# Point mutations in a minibinder against a probable nicotinate-nucleotide adenylyltransferase

The starting design is a helical minibinder of 64 residues, modelled against a largely helical face of its target, a probable nicotinate-nucleotide adenylyltransferase. All structures and binding outcomes described here are computed, and none is measured.

Target sequence: MCAAEARPARVAMLGGTFDPVHMGHLRSAVELREALELDRVHMVPARVPPHRATPGVSAERRAALLALGIGDTPGLAVDDREIARDGPSYSADTLASLREELGPQARLVMALGHDAYLNLAEWHEPQRLFDLAHIVVIDRPDHDRPLAPALQELVAGREVSDVETLMQAPAGSLLALRLPTRMAISATSIRERLRRGDSIRYLVPEAVERDLLARGLYA

Starting binder sequence: SREERVNALIRDFFRLRKALEQGDTERARALLASQLERIRGLDQEDIVVPAIRDYLERAREALQ

Co-folded model of the target and the binder:
């Protein structure tokens, strides 16, 4: 096998608030890279979390914790493009900037969970998402209820059944992907545990745990 | 404030990583010099700051 024969790059975007990052995020990123045979997974923290009555953890700190969590894991990287500017970012704009950097032949994937997928037609410029990238839906249930009409129309004719077919084009397709590991870990639960003084051991990487505890973040 | 200084350091850390990835050595050298000044006097107890400091030392060696 010769990667130097100019196989187009294979890159995924995995967006989120990472408030904070946890093992569910990191395990999913590793398995996504393996399943799609990606060169890189860009983990893209959002700048603007929902408004809160108490001070939140800054976008910069959340990105730094994400970098600590990734450590030296091959193929995973923090991509700070959304936090490098003020205000919220639309996924279509983030994908457009990634596409510009990668060029027209790279295989660019936006990975998202089933619940986010059900609302995809209501995102900003949903057709443009497919002009820029493939969409991979993680852990779609075997027995889906009927999709909303707008979503059915958006994805009509786009679904492919395997990674090989997905990667034959730079963008435009939809793939359902089931990852081997499921973790019932949420950032909300972690923040609640920190407020109560409960242990978060094994829910986040050790370096992330140390920083959260030492700085009293989310407490 | 101290947290604002750490946030600025974090932002520039990602800019430096990107400059190095892109081979933009002139920008990387400028960012490195600026960050070496900013990191002086920052709290060693903040695990993020020592991690950035270690990265800056490796970047200095790579740019020589």
């Amino acid at each position: 096998m010769c990667a130097a024969e100019a196989r187009p790059a294979r890159v995924a975007m995995l967006g989120g608030t990472f408030d904070p990052v946890h093992m569910g995020h990191l395990r999913s990123a590793v398995e996504l890279r393996e399943a799609l045979e990606l060169d890189r997974v860009h983990m893209v923290p959002a700048r603007v979390p929902p408004h809160r009555a108490t001070p939140g953890v800054s976008a910069e700190r959340r990105a730094a914790l994400l970098a600590l969590g990734i450590g030296d894991t091959p193929g995973l990287a923090v991509d700070d493009r959304e936090i490098a500017r003020d205000g919220p970012s639309y996924s279509a704009d983030t994908l457009a900037s990634l596409r510009e950097e990668l060029g027209p032949q790279a295989r660019l994937v936006m990975a998202l969970g089933h619940d986010a997928y059900l609302n995809l037609a209501e995102w900003h410029e949903p057709q443009r998402l497919f002009d820029l990238a493939h969409i991979v839906v993680i852990d779609r249930p075997d027995h889906d209820r009927p999709l909303a009409p707008a979503l059915q129309e958006l994805v009509a004719g786009r679904e492919v059944s395997d990674v090989e077919t997905l990667m034959q084009a730079p963008a435009g397709s939809l793939l359902a992907l089931r990852l081997p590991t499921r973790m019932a870990i949420s950032a909300t639960s972690i923040r609640e545990r920190l407020r109560r003084g409960d242990s978060i051991r094994y829910l986040v990487p050790e370096a992330v745990e140390r920083d959260l505890l030492a700085r009293g973040l989310y407490a | 404030s101290r947290e604002e200084r750490v946030n600025a350091l974090i932002r520039d850390f990602f800019r430096l990583r990107k400059a190095l990835e892109q081979g933009d050595t002139e920008r990387a050298r400028a960012l490195l010099a600026s960050q070496l000044e900013r990191i002086r006097g920052l709290d060693q107890e903040d695990i993020v700051v020592p991690a950035i400091r270690d990265y800056l030392e490796r970047a200095r060696e790579a740019l020589q």

Helix 1 of the binder supplies most of the interface. Its Glu3 forms salt bridges with target Arg61 and Arg215, and its Asn7 hydrogen-bonds to target Ser58. Binder Asn7, Ile10 and Arg11 gather around target Glu60, with Arg11 making a salt bridge. Further along, binder Phe14 lies against target Ala63, Val78 and Asp80, while binder Lys18 and Glu21 pair with target Glu101 and Arg40, respectively.

A second group of contacts comes from binder Asp46, in a loop, and from Ile47 and Val48 at the start of helix 3. Together they meet target Arg61, Ala64, Arg210, Asp211 and Arg215. Each variant below is one mutation of the template, meaning the best design up to that point.

## 1. F14R

Binder Phe14, in helix 1, rests on target Ala63, Val78 and Asp80, and here becomes arginine. The mutation is predicted to compromise affinity for the target severely. The variant cannot be placed on the target with confidence, so its contacts are unknown. A flexible, charged side chain is probably a poor substitute for a ring lying on alanine and valine, even with an aspartate nearby. The starting design remains the template.

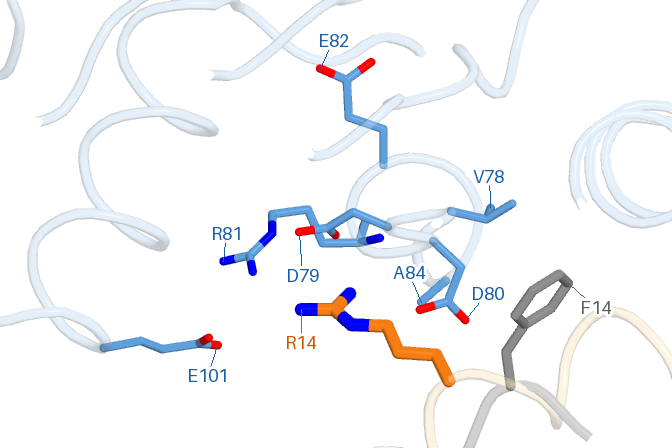
F14R laid onto the template's pose, with the old side chain in gray, the new one in orange and target residues, including Val78, Asp80 and Arg81, in blue. Here and below, any dashes link polar atoms that lie close in one sampled model; the text goes by what most predictions agree on, which may be fewer bonds.

## 2. E21D

This mutation shortens binder Glu21, the helix 1 partner of target Arg40, by one methylene. In the predictions, E21D appears to be roughly neutral. Asp21 makes no persistent contact with the target, which suggests that the original salt bridge contributes little, as is common for ion pairs at the edge of an interface. The template keeps Glu21.

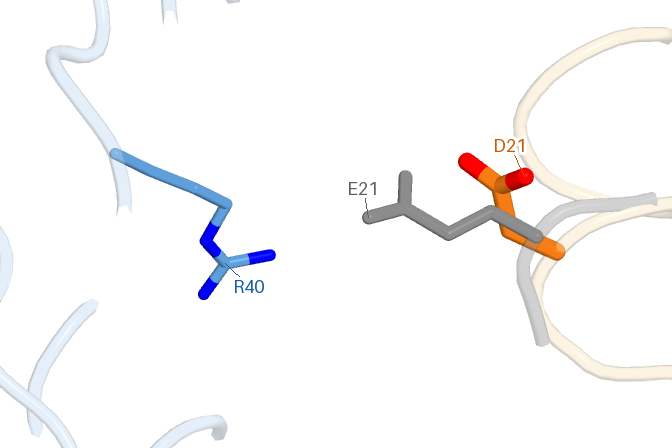
E21D, shown with target Arg40.

## 3. I10L

Binder Ile10 sits in helix 1 against target Glu60 and Ala64, and is exchanged for its isomer leucine. The computed effect on binding, judged against the template, is a large reduction, and no reliable bound arrangement emerges. Since size and hydrophobicity hardly change, the likely cause is shape: leucine branches one carbon further from the backbone and may fit the target helix poorly. Ile10 is retained.

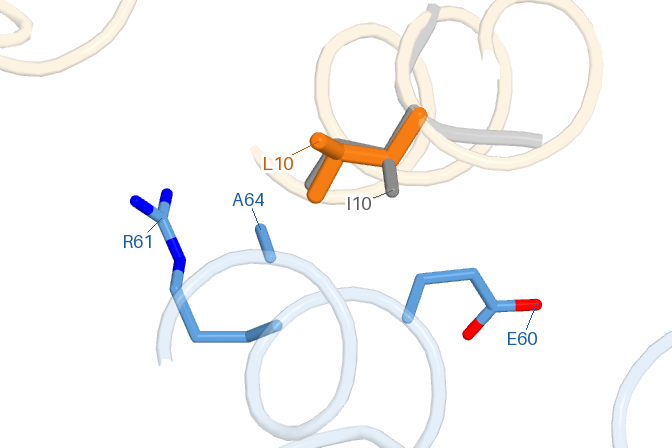
I10L superimposed on the template's pose, with target Glu60, Arg61 and Ala64.

## 4. F14W

Tryptophan puts a larger aromatic group where binder Phe14 meets target Ala63, Val78 and Asp80. The predicted verdict on binding is that it is much worsened. The position of the variant on the target is uncertain. Aromatic character alone seems insufficient, and the indole may be too bulky for a site that accommodates a phenyl ring. The mutation is discarded.

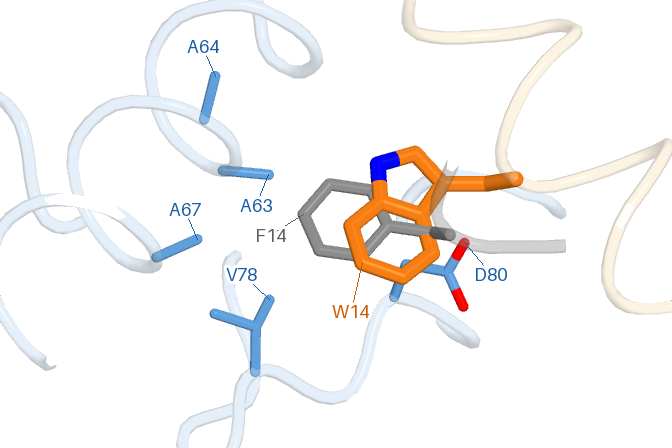
F14W, with target Ala63, Ala64, Ala67, Val78 and Asp80.

## 5. A51G

Binder Ala51, in helix 3, only grazes target Leu68, and glycine removes its methyl group. Put simply, A51G is expected to make the binder stick far less tightly. No well-defined complex is obtained, and so slight a contact does not by itself explain the loss. Glycine has a low helix propensity and may loosen helix 3, which carries other interface residues. Ala51 stays.

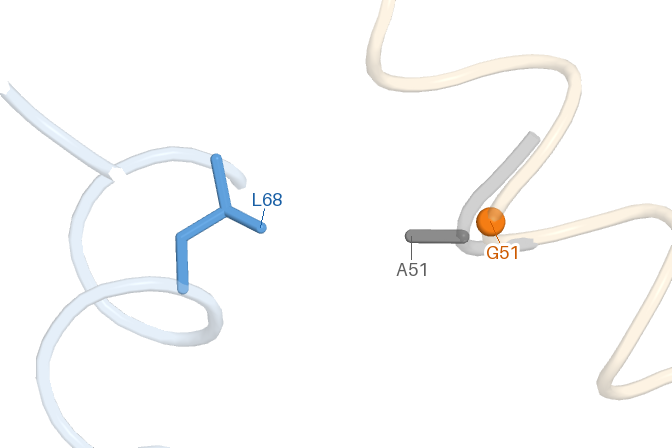
A51G, shown beside target Leu68.

## 6. I10K

Lysine replaces binder Ile10, the helix 1 residue lying on target Glu60 and Ala64. The mutation sharply compromises modelled affinity, leaving no dependable binding geometry. Although lysine could in principle pair with target Glu60, the position seems to depend on compact, branched packing that a long charged chain cannot supply. The template is unchanged.

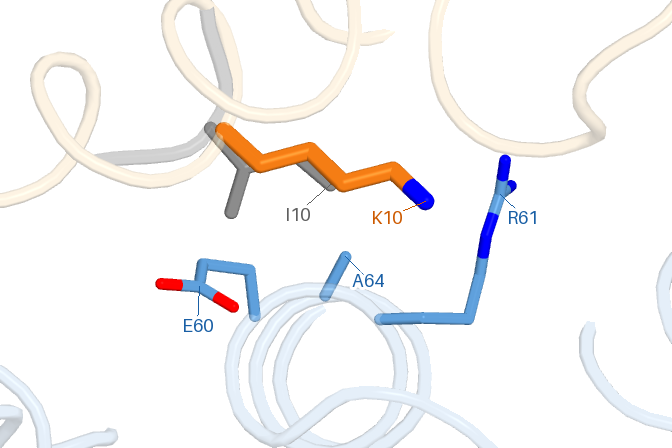
I10K overlaid on the template's pose, with target Glu60, Arg61 and Ala64.

## 7. F13W

Binder Phe13, in helix 1, has no lasting contact with the target and is enlarged to tryptophan. According to the predictions, F13W appears to boost binding. Trp13 reaches target Ala64 and Ala67, and the neighbouring binder Phe14 now also touches target Ala64. The small alanine side chains leave a shallow nonpolar surface, which the broader ring plausibly covers where phenylalanine falls short. This variant becomes the template.

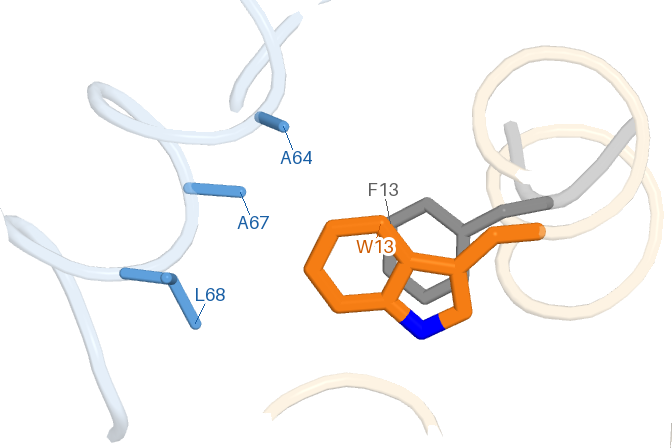
F13W, with target Ala64, Ala67 and Leu68.

## 8. D46Q

Binder Asp46, in the loop before helix 3, forms salt bridges with target Arg61 and Arg215 while lying near the like-charged target Asp211. Glutamine removes its charge and adds length. Relative to the template, the predicted effect on binding is a reduction.

Gln46 hydrogen-bonds to target Arg61 and leans on target Arg215, but neither salt bridge survives. Binder Glu3 also loses its bridge to target Arg215, and binder Ile47 its contact with target Arg210. These losses apparently outweigh any relief from repulsion, and Asp46 is kept.

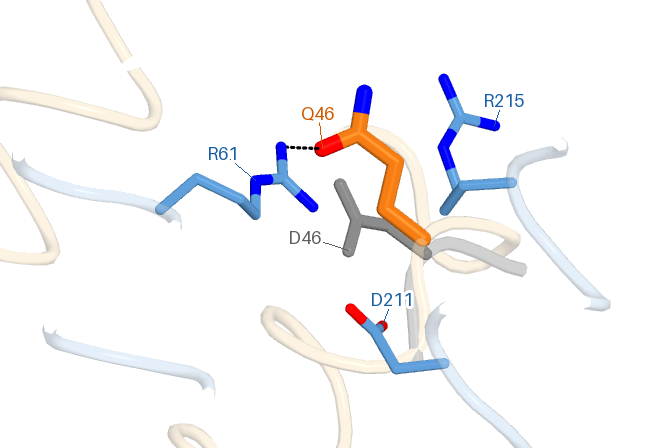
D46Q, with target Arg61, Asp211 and Arg215.

## 9. I47Y

Binder Ile47, at the start of helix 3, contacts target Arg210 and Asp211 and is changed to tyrosine. The computed verdict is that binding holds about steady. Tyr47 keeps both contacts and extends to target Leu68 and Ala207, and binder residues 47 and 48 gain backbone hydrogen bonds to target Asp211. The wider footprint does not explain the flat result, although the cost of accommodating the ring may offset it. The mutation is not carried forward.

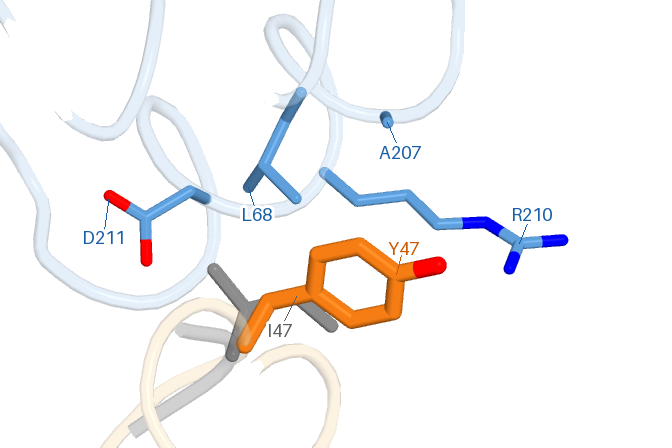
I47Y, with target Leu68, Ala207, Arg210 and Asp211.

## 10. F14K

In the current template, binder Phe14 touches target Ala63, Ala64, Ala67, Val78 and Asp80. This variant substitutes lysine. In plain terms, the binder is predicted to hold the target much less tightly, and it finds no convincing placement. Taken with the arginine and tryptophan variants, this suggests that the site needs both the nonpolar character and the dimensions of a phenyl ring. Phe14 remains.

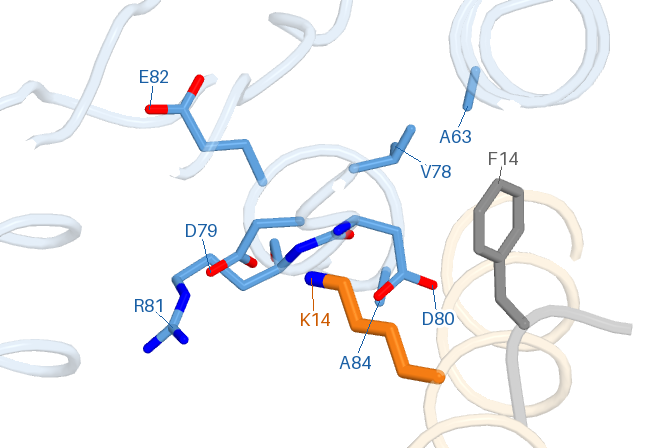
F14K laid onto the template's pose, with target residues including Ala63, Val78 and Asp80.

## 11. T25R

Binder Thr25, in helix 2, makes no stable contact with the target and becomes arginine. The mutation is predicted to leave affinity essentially intact. Arg25 does not engage the target either, so the position probably lies too far from the interface for the added length and charge to matter. The template keeps Thr25.

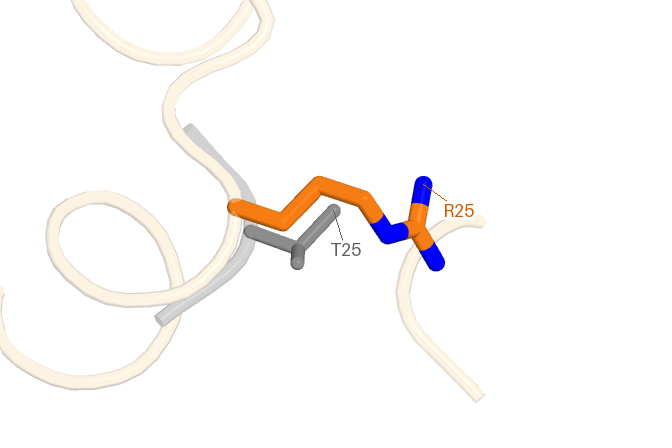
T25R, with no target residue near enough to be drawn.

## 12. D46E

Glutamate lengthens binder Asp46 while preserving the charge that pairs with target Arg61 and Arg215. As modelled, D46E appears to compromise binding. Glu46 still bridges both arginines, but binder Glu3 loses its salt bridge to target Arg61, and binder Ile47 no longer rests on target Arg210. The extra methylene may disturb the surrounding network, implying that length matters here as well as charge. The variant is set aside.

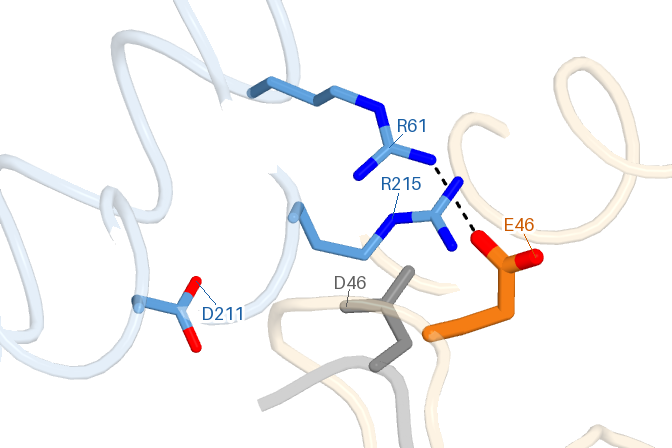
D46E, with target Arg61, Asp211 and Arg215.

## 13. I10T

Binder Ile10, in contact with target Glu60 and Ala64, is replaced by threonine, which is also β-branched but smaller and polar. The effect on predicted binding is a decrease from the template.

Thr10 touches target Glu60 alone. Binder Phe14 also loses target Ala64, and binder Lys18 comes close to the like-charged target Arg81. The penalty is milder than with leucine or lysine, though those are compared with an earlier template. This may mean that β-branching preserves part of the fit, while reaching target Ala64 takes the full isoleucine. Ile10 is retained.

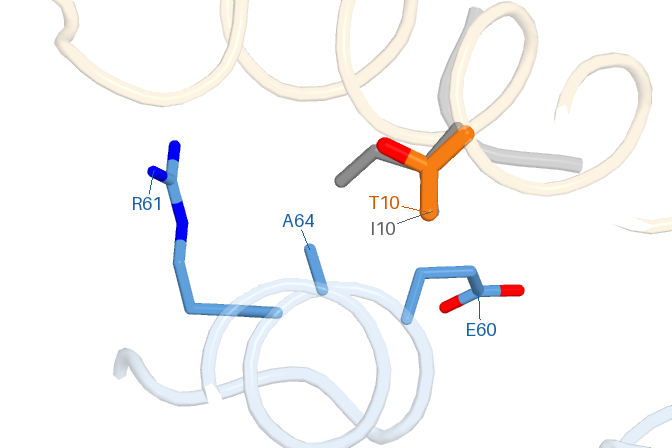
I10T, with target Glu60, Arg61 and Ala64.

## 14. D46A

Alanine removes the carboxylate through which binder Asp46 engages target Arg61 and Arg215. The verdict on modelled binding is a steep decline. Ala46 merely rests against target Arg215, and a new backbone hydrogen bond from binder Val48 to target Asp211 does not compensate. Glutamine and glutamate each keep a polar link to at least one arginine, which may explain why they cost less. Asp46 stays in the template.

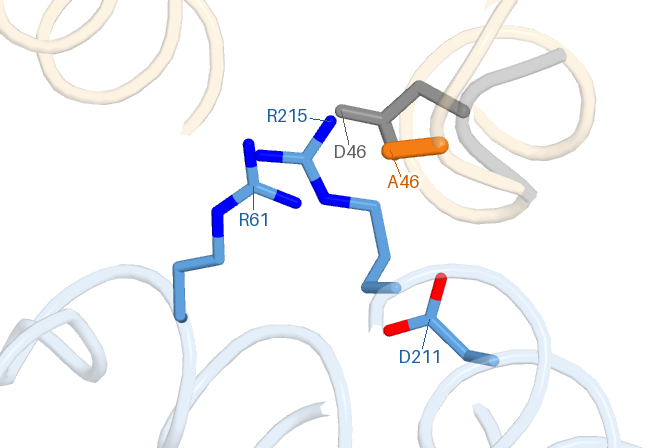
D46A, with target Arg61, Asp211 and Arg215.

## 15. I47K

Lysine introduces a positive charge where binder Ile47 lies against target Arg210 and Asp211. Simply stated, I47K is expected to make the binder stick less tightly. Lys47 retains both contacts, reaches target Ala214 and makes a backbone hydrogen bond to target Asp211, but forms no salt bridge. These contacts do not account for the decline, though an unpaired positive charge may be unfavourable near the target's arginines. The mutation is dropped.

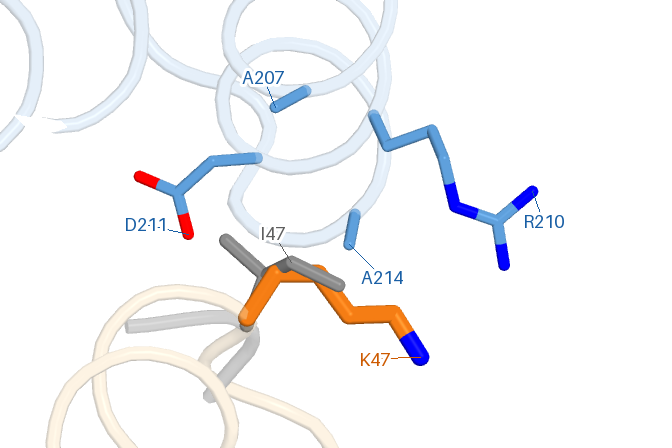
I47K, with target Ala207, Arg210, Asp211 and Ala214.

## 16. I47V

Valine trims one carbon from binder Ile47, the helix 3 contact for target Arg210 and Asp211. The mutation boosts predicted affinity for the target. Val47 keeps both contacts and adds a backbone hydrogen bond to target Asp211. That bond also appears with tyrosine and lysine, so it cannot alone explain the gain. A compact, uncharged side chain may let the start of the helix settle against the target at less cost. This variant becomes the template.

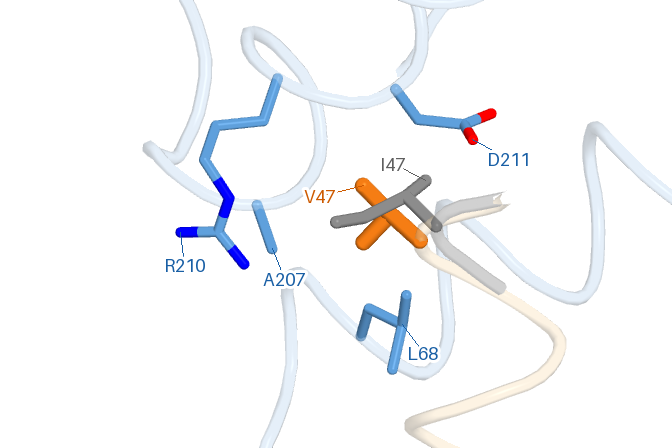
I47V, with target Leu68, Ala207, Arg210 and Asp211.

## 17. P50Q

Binder Pro50 lies in helix 3 without a consistent target contact and is changed to glutamine. In the computed comparison, P50Q appears to strengthen binding. Gln50 only brushes target Arg210, but binder Val48 gains contact with target Arg61, and binder Arg2 is no longer close to the like-charged target Arg215. The benefit is probably indirect: replacing proline restores a backbone amide hydrogen and may allow helix 3 to seat more favourably. The mutation is carried forward.

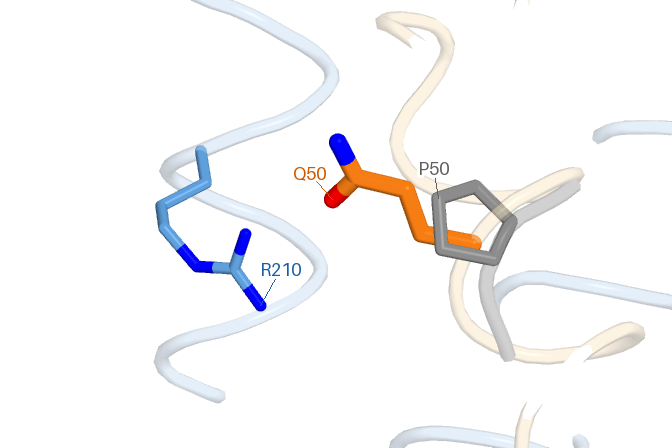
P50Q, shown with target Arg210.

## The final design

The best design overall combines F13W, I47V and P50Q. It is predicted to bind far better than the starting design, and its interface is modelled with confidence.

Final binder sequence: SREERVNALIRDWFRLRKALEQGDTERARALLASQLERIRGLDQEDVVVQAIRDYLERAREALQ

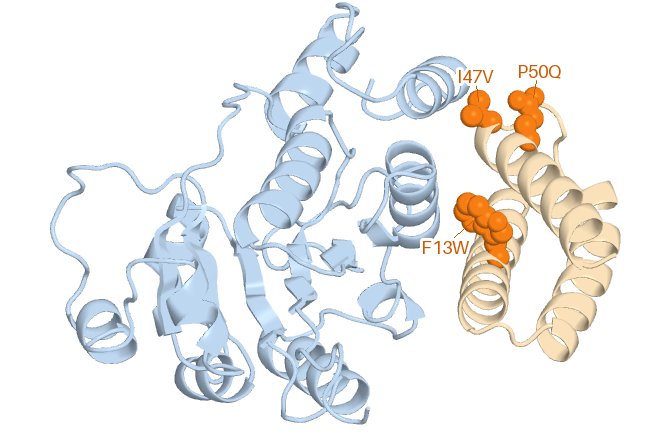
The whole final complex, with the target in pale blue, the binder in pale orange and the side chains changed by F13W, I47V and P50Q as orange spheres.

## What the target wants from a binder

The predictions favour closely fitted nonpolar side chains over the target's Ala63, Ala64 and Ala67 and the adjacent Val78. In binder helix 1, this means isoleucine at position 10, tryptophan at 13 and phenylalanine at 14. Size preferences are local, since the same change from phenylalanine to tryptophan helps at 13 and is very costly at 14.

At target Arg61 and Arg215, the predictions favour a short acidic side chain, binder Asp46, accompanied by the salt bridges of binder Glu3. In helix 3, they favour a compact valine at 47, glutamine over proline at 50 and alanine over glycine at 51. In the final model, binder Val48 lies on target Arg61 and Ala64, and binder Ala51 on target Leu68. Binder Glu3, Asn7, Arg11 and Val48 all contact the target, but their individual contributions are untested, while positions 21 and 25 each tolerate the one substitution tried.

The changes to avoid, by these predictions, are positive charge at binder positions 10, 14 and 47, altered shape at 10 or 14, a longer or uncharged residue at 46, and glycine at 51.